The target is the phenylacetic acid degradation protein PaaD from the TACK group of archaea.

Target sequence: MSGDGELKRLFDKFSQDPYCRLLGIRLLELKRGYSKVALRVTEDMLNFHGVAHGGLILSVADAAFAAASNSHNRVAIALNININYRRPVRAGEELVAEAFEESLGRTTALYRVVVRDSAGNVVAICEGLAYRRDEPVVS

Starting minibinder sequence: QEETTPEDKLEEVERALASGDNDPFTRAQLETLRRILKFAKAIDEIGDENGPDGQEAVDRFLFGQ

Modelled complex:
């Protein structure tokens, strides 16, 4: 299996993620240990203060983390996610999350995720720890 | 590109903490990373200590399976 063909199959598989489809999270880019996703905040995603729900922002970060952690074609399951929220977001704004690999071991891998608004401001910073299993994501 | 191992990353974080150059926010963030990486090291040790049964051992530890 070639690396490019495998990444394309991984990209396609992640793009069909049911939760990402439910929320409208789009995978924009996938490389080994790196991902980029985007989401437009809708009125249904706001908290009672009228800004994007913290859980929605976490979901966008988690999607980037999930894509990047599975990019080596080994099933990767989230063990720990830590998020610090830095800026509120309003409906109509576009969120972009990028996941960067910080460490890659045989059994675990650590990712940093930066979530930004369309102006480039940091909305949240996240760390995710993945458990790497032996099974492939795609064949 | 050479992948940074969890052990390498932990050493990097420990060295940064030991330097004493960090503002309070950076220090707190490094301490959080150290905690996460120590947990990762514990998982890696369970996997390594069980040889070919490593995944099953980690599964049992994490999920009671």
């Amino acid at each position: 299996m070639s690396g490019d063909g495998e990444l394309k199959r991984l990209f396609d598989k992640f793009s069909q993620d049911p939760y990402c489809r439910l929320l409208g999270i789009r995978l924009l880019e996938l490389k080994r240990g790196y991902s980029k996703v985007a989401l437009r905040v809708t009125e249904d995603m706001l908290n009672f203060h009228g800004v994007a729900h913290g859980g929605l922002i976490l979901s966008v970060a988690d999607a980037a983390f999930a894509a990047a952690s599975n990019s080596h074609n080994r099933v990767a399951i989230a063990l720990n996610i830590n998020i610090n929220y830095r800026r509120p977001v309003r409906a109509g704004e576009e969120l972009v999350a990028e996941a960067f690999e910080e460490s890659l071991g045989r059994t675990t891998a650590l990712y940093r995720v930066v979530v930004r608004d369309s102006a480039g401001n940091v909305v949240a910073i996240c760390e995710g720890l993945a458990y790497r299993r032996d099974e492939p994501v795609v064949s | 590109q050479e992948e940074t191992t969890p052990e390498d990353k932990l050493e990097e974080v420990e060295r940064a903490l030991a330097s004493g150059d960090n503002d309070p926010f950076t220090r707190a963030q490094l301490e959080t990373l150290r905690r996460i990486l120590k947990f990762a090291k514990a998982i890696d040790e369970i996997g390594d200590e069980n040889g070919p049964d490593g995944q099953e051992a980690v599964d049992r530890f994490l999920f009671g399976q």

All structures and binding effects described here were predicted by a computer model, and none was measured.

The starting design served as the template for the first mutant, which combined D59N and L62F in helix 3. D59 formed a salt bridge with target R133 and a hydrogen bond with Y131, while L62 lay against target L79 and Y131. The calculation strongly disfavored the pair, and no reliable binding pose emerged. Losing the charge, crowding Y131 with a phenyl ring, or both could have been responsible.

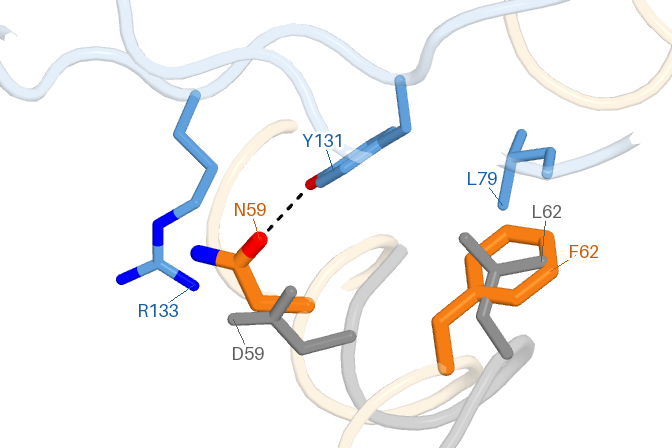
D59N and L62F near target L79, Y131 and R133, with old side chains in gray, new ones in orange and target residues in blue. These views use one predicted model apiece and draw its polar contacts as dashes; the text goes by what most predictions agree on, which may be fewer bonds.

The next mutant carried P6Y and I36M. P6, in helix 1, rested on target S103 and G105, and I36, in helix 2, on target L129. This combination was disfavored. Y6 only grazed S103 and T108, M36 moved to N80, E127 and G128, and binder D44 traded its hydrogen bonds with T108 for one with T107. Giving up hydrophobic contact with L129 for more polar surroundings may have been a poor exchange.

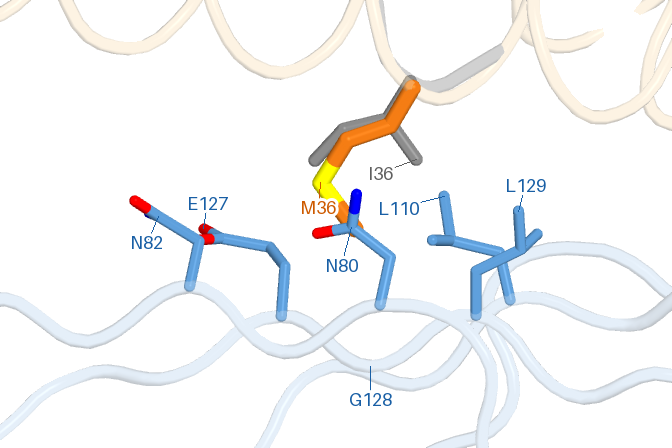
I36M with target N80, N82, L110, E127, G128 and L129.

P6V was then joined by L37H and A40P in helix 2, where L37 contacted target L110 and A40 sat against T108 and L129. The calculation came out heavily against this mutant and could not place it with confidence. Proline lacks the amide hydrogen a helix needs, and histidine is a polar substitute for leucine, so either may have disturbed this face.

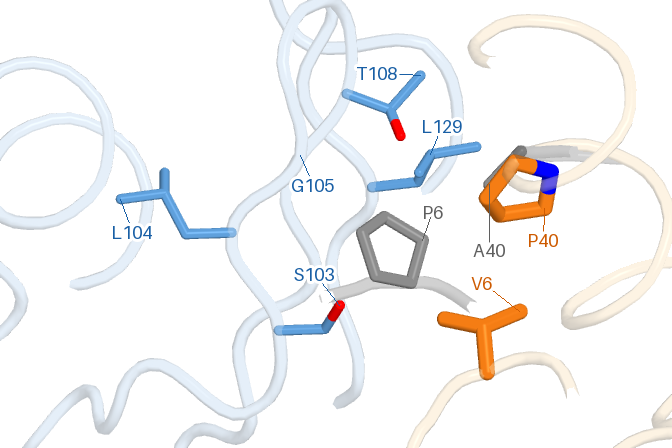
P6V and A40P with target S103, L104, G105, T108 and L129.

T4F and K9R altered the N-terminal region. T4 made a backbone-to-backbone hydrogen bond with target L104, and K9 touched S103 and formed a salt bridge with E102. The mutant was neither favored nor disfavored, so the template stayed. F4 kept the backbone bond and R9 kept the salt bridge, although binder E3 lost contact with L104. Main-chain bonds can survive a change of side chain, and arginine preserves lysine's charge, which probably explains the tolerance.

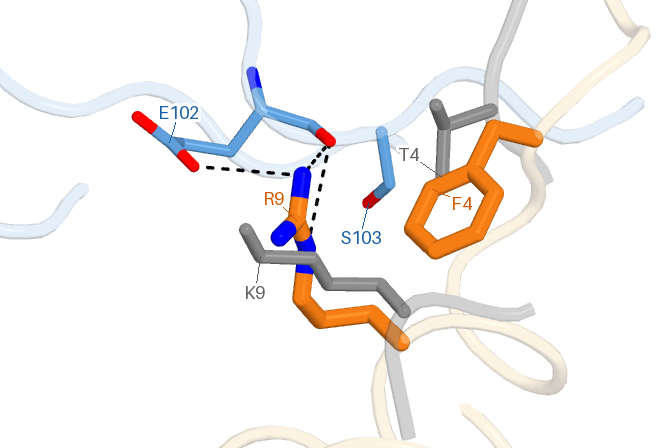
K9R and T4F with target E102 and S103.

Q29R and A40V both fell in helix 2. Q29 only brushed target I125, whereas A40 lay against T108 and L129. The pair was strongly disfavored, with no dependable pose. Valine is bulkier than alanine and less suited to a helix, so it may not have fitted, though an effect of the new arginine could not be excluded.

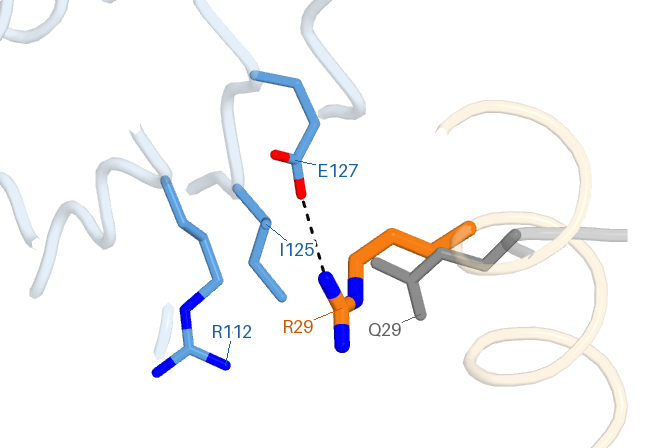
Q29R with target R112, I125 and E127.

Another mutant paired D48Q with Q55K. D48 formed a salt bridge with target R106. Q55, in helix 3, lay along target R133 and D134 and hydrogen-bonded to Y131, E135 and the backbone of D134. The calculation disfavored the changes and left the pose uncertain. Removing an acid and adding a base may both have been unhelpful beside the target's arginines.

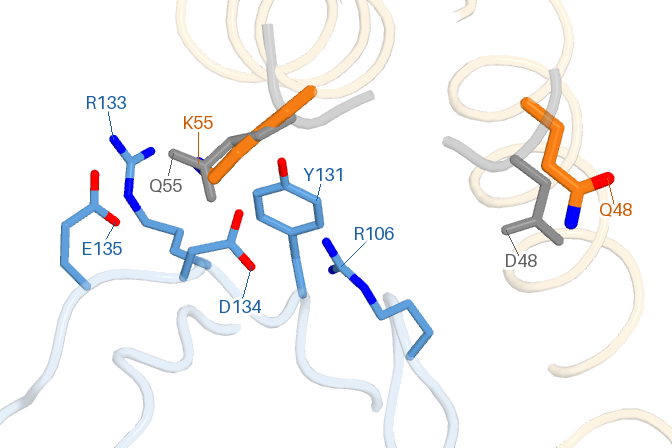
Q55K and D48Q with target R106, Y131, R133, D134 and E135.

Q55E put the opposite charge into the same network, alongside T4N at the residue bonded to target L104. This mutant was also disfavored and had no trustworthy pose. Glutamate matches glutamine in shape, but it cannot donate side-chain hydrogen bonds and might be repelled by target D134 and E135.

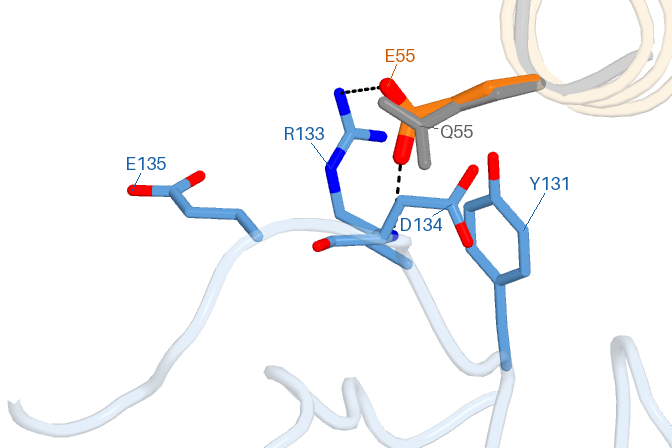
Q55E with target Y131, R133, D134 and E135.

Q55W was tested with R35H, a change at a helix 2 residue with no stable target contact. The calculation disfavored them by a wide margin, again without settling on a pose. Tryptophan was the likelier cause, since its large ring would struggle to reproduce the hydrogen bonds of Q55.

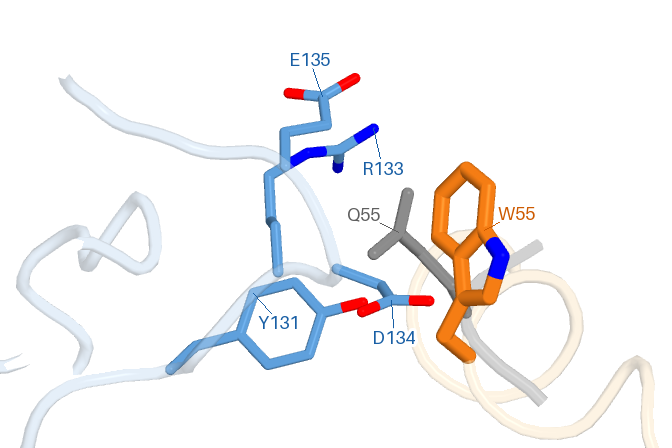
Q55W with target Y131, R133, D134 and E135.

T4W and A40F placed aromatic rings at the backbone contact with target L104 and at the contact with T108 and L129. The result was strongly disfavored, and no credible complex was obtained. Position 4 had already tolerated a ring, so suspicion fell on position 40, where there may be little room beyond a methyl group.

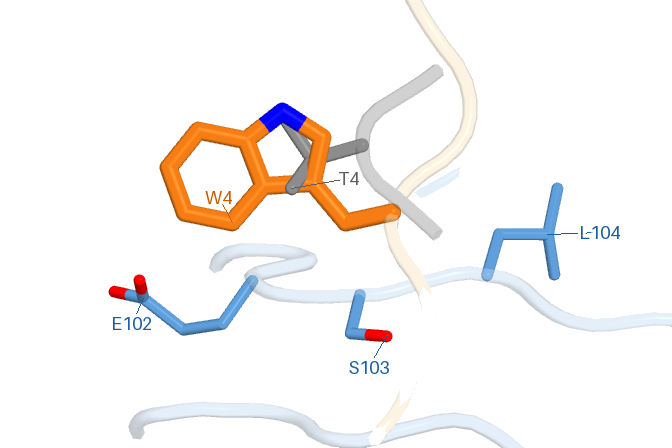
T4W with target E102, S103 and L104.

P24D and L33T came next, both in helix 2. P24 had no lasting target contact, and L33 lay against target E127. The calculation favored this mutant, which became the template. T33 stayed against E127 and added a hydrogen bond to it, while binder I43 and D44 gained contacts with T107. A hydroxyl plausibly suited the carboxylate better than leucine had. D24 remained off the interface, but it could have helped by stabilizing the start of the helix.

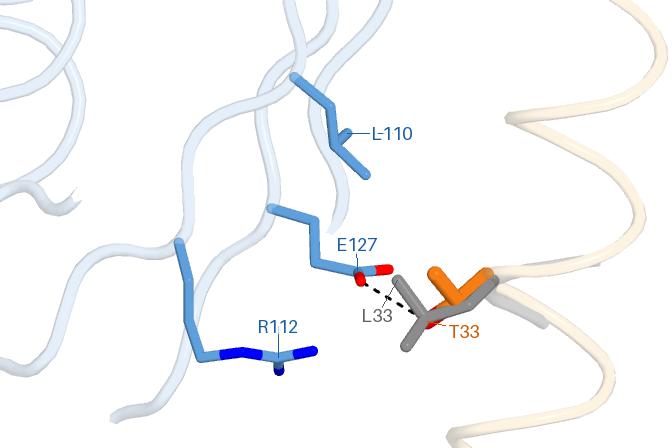
L33T with target L110, R112 and E127.

E3Y and D44Q were made on this new template. E3 touched target L104, and D44 hydrogen-bonded to the T108 side chain and the backbones of T107 and T108. The pair was favored, and both mutations were carried forward. Y3 contacted H72 as well as L104. Q44 kept those hydrogen bonds, added one to the backbone of R106 and lay against G105 and T107. The broad ring and the longer amide, which both donates and accepts hydrogen bonds, may each have contributed.

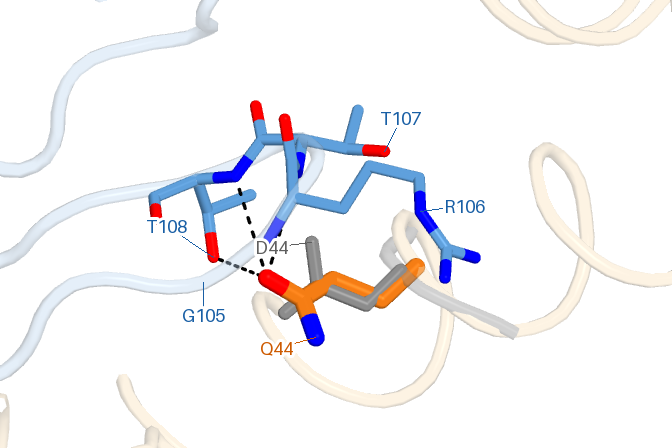
D44Q with target G105, R106, T107 and T108.

The following mutant combined P6A, at the contact with target G105, and F39W, at a helix 2 contact with L129. The calculation weighed heavily against it. A6 barely reached S103, W39 found no stable partner, and binder Y3 and I43 lost H72 and T107, respectively. Alanine may have been a poor replacement for proline's rigid ring, and tryptophan an awkward fit beside L129.

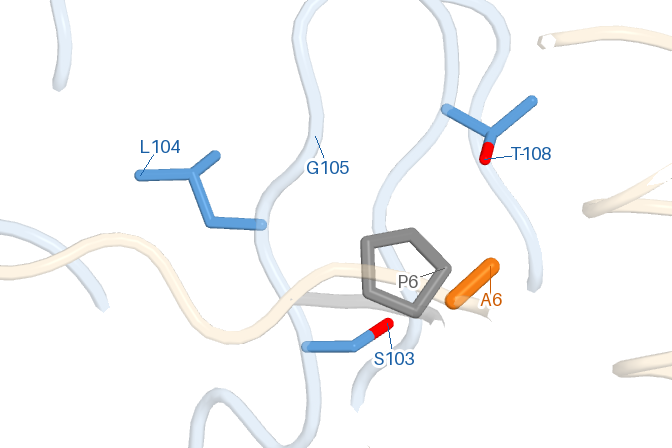
P6A with target S103, L104, G105 and T108.

F25L was paired with D59N. In this template F25, in helix 2, rested on target N84 and R86, and D59 still engaged Y131 and R133. The mutant was strongly disfavored. L25 only skimmed R86, and binder Q55 lost its bond to E135. N59 hydrogen-bonded to both Y131 and R133 but could not form the salt bridge. With both D59N mutants faring badly, the charge seemed important, although it was never changed alone.

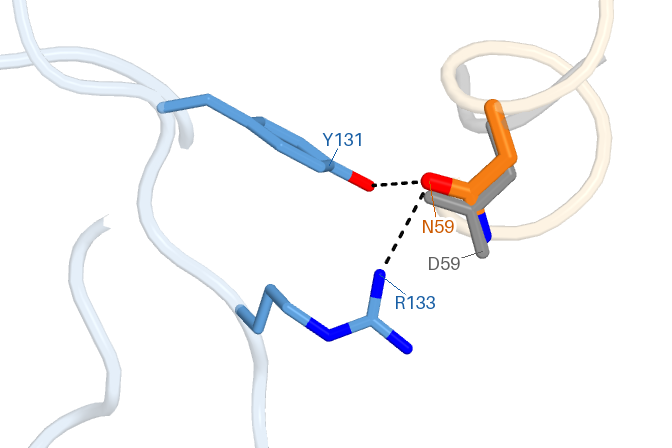
D59N with target Y131 and R133.

T33A and L37Y replaced the threonine bonded to target E127 and the leucine against L110. This pair too was strongly disfavored. A33 lost touch with the target, while Y37 stayed on L110 and took over hydrogen bonding to E127. Binder Y3, P6 and F25 each lost a contact, which suggested that the larger ring supplied its bond at the cost of the wider fit.

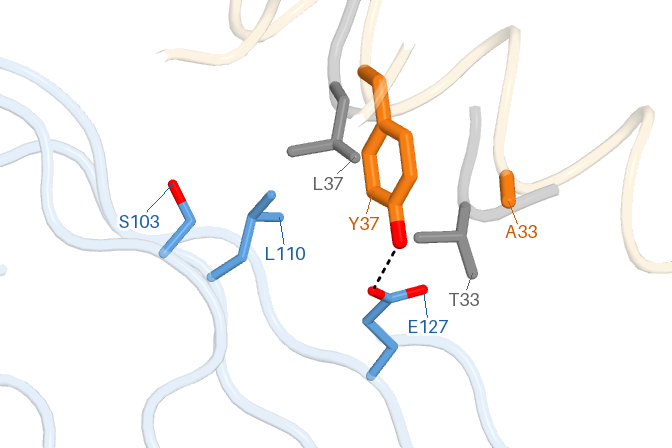
L37Y and T33A with target S103, L110 and E127.

A triple mutant brought together T4F, I36R and the reversion Q44D, at the contacts with target L104, L129 and the stretch from G105 to T108. The calculation disfavored it sharply. F4 kept its backbone bond, but D44 no longer reached G105 or R106. R36 left L129 for N80, N82 and a salt bridge with E127. As with M36, the new contacts apparently did not make up for what was lost, though the reversion may have shared the blame.

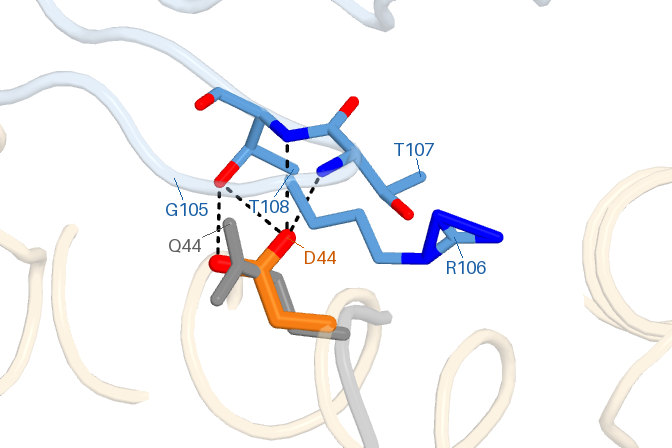
Q44D with target G105, R106, T107 and T108.

Q55L and F63K changed the glutamine bonded to target D134 and E135 and the helix 3 phenylalanine lying on Y131. They were strongly disfavored. L55 made only glancing contacts, and K63 put a positive charge near target R133. Lost hydrogen bonds, lost aromatic contact and charge repulsion probably all played a part.

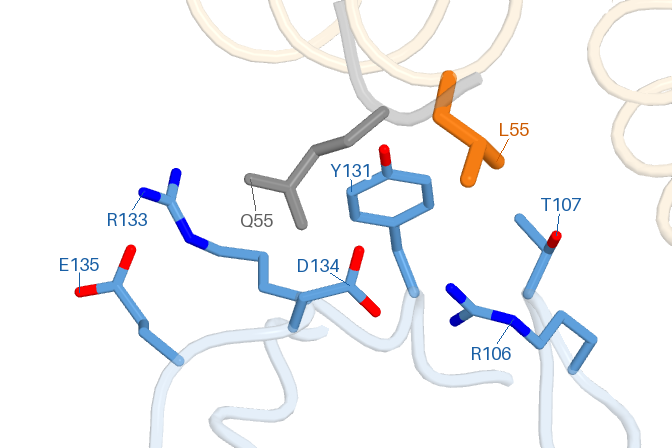
Q55L with target R106, T107, Y131, R133, D134 and E135.

L62A and F63S shortened the two side chains covering target L79 and Y131. The calculation disfavored this mutant by a large margin. A62 still met Y131 but not L79, S63 scarcely touched R133, and binder I43 came away from T107 and T108. The end of helix 3 seemed to need hydrophobic bulk to stay seated.

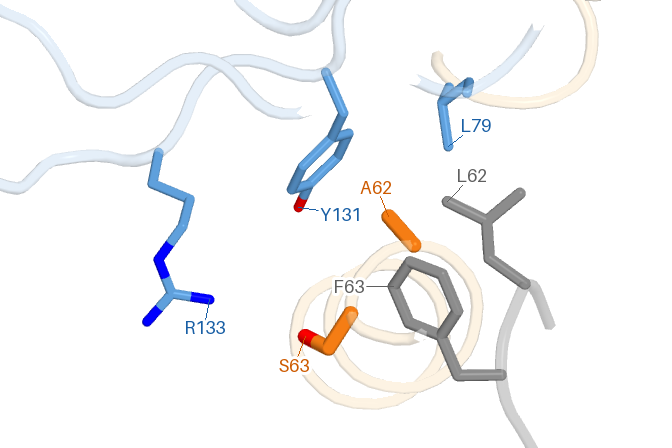
L62A and F63S with target L79, Y131 and R133, with the old binder laid onto the new pose.

E2D, F25Y and G47A were then combined. E2 and G47 had no consistent target contact, and F25 lay on target N84 and R86. The mutant was favored and became the template. D2 stayed clear of the target, Y25 only brushed N84 and R86, and A47 lightly touched T107. Binder P6 gained L104 and Q44 gained a bond to T107, but Q44 lost G105 and the T108 backbone, and I43 lost T107. These contacts did not clearly explain the gain. Alanine in place of glycine may have stiffened helix 2.

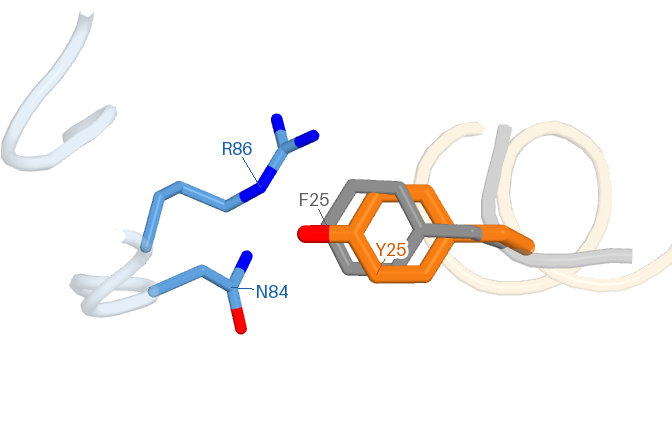
F25Y with target N84 and R86.

This mutant was the best design overall. It carried E2D, E3Y, P24D, F25Y, L33T, D44Q and G47A, had a confidently predicted interface, and was strongly favored over the starting design by the calculation.

Final sequence: QDYTTPEDKLEEVERALASGDNDDYTRAQLETTRRILKFAKAIQEIADENGPDGQEAVDRFLFGQ

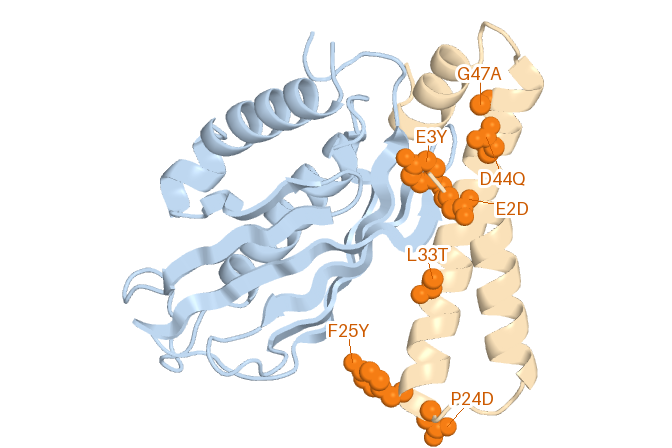
The final complex, with the target in pale blue, the binder in pale orange and the side chains that differ from the start as orange spheres.

Because mutations always came in groups, preferences at single positions remained inferences. The predictions favored a binder that covered the target's exposed strands with closely fitted hydrophobic residues: I36 and a small A40 on L129, L37 on L110, I43 on T108, and L62 and F63 on Y131, with L62 also reaching L79. At the N-terminus they favored Y3 against target H72 and L104, proline at position 6, and a backbone bond from position 4, where the side chain seemed to matter less.

Around this core, the predictions favored matched polar partners: a hydroxyl at position 33 for target E127, glutamine at 44 for the R106 and T107 loop, and glutamine at 55 for D134 and E135. The best design also kept acids at 48 and 59 facing target R106 and R133, and a base at 9 facing E102. The changes to avoid, by these calculations, were bulk or proline at 40, long side chains that left L129 at 36, charged or hydrophobic replacements at 55, loss of the acid at 59, and small or positive residues at the end of helix 3.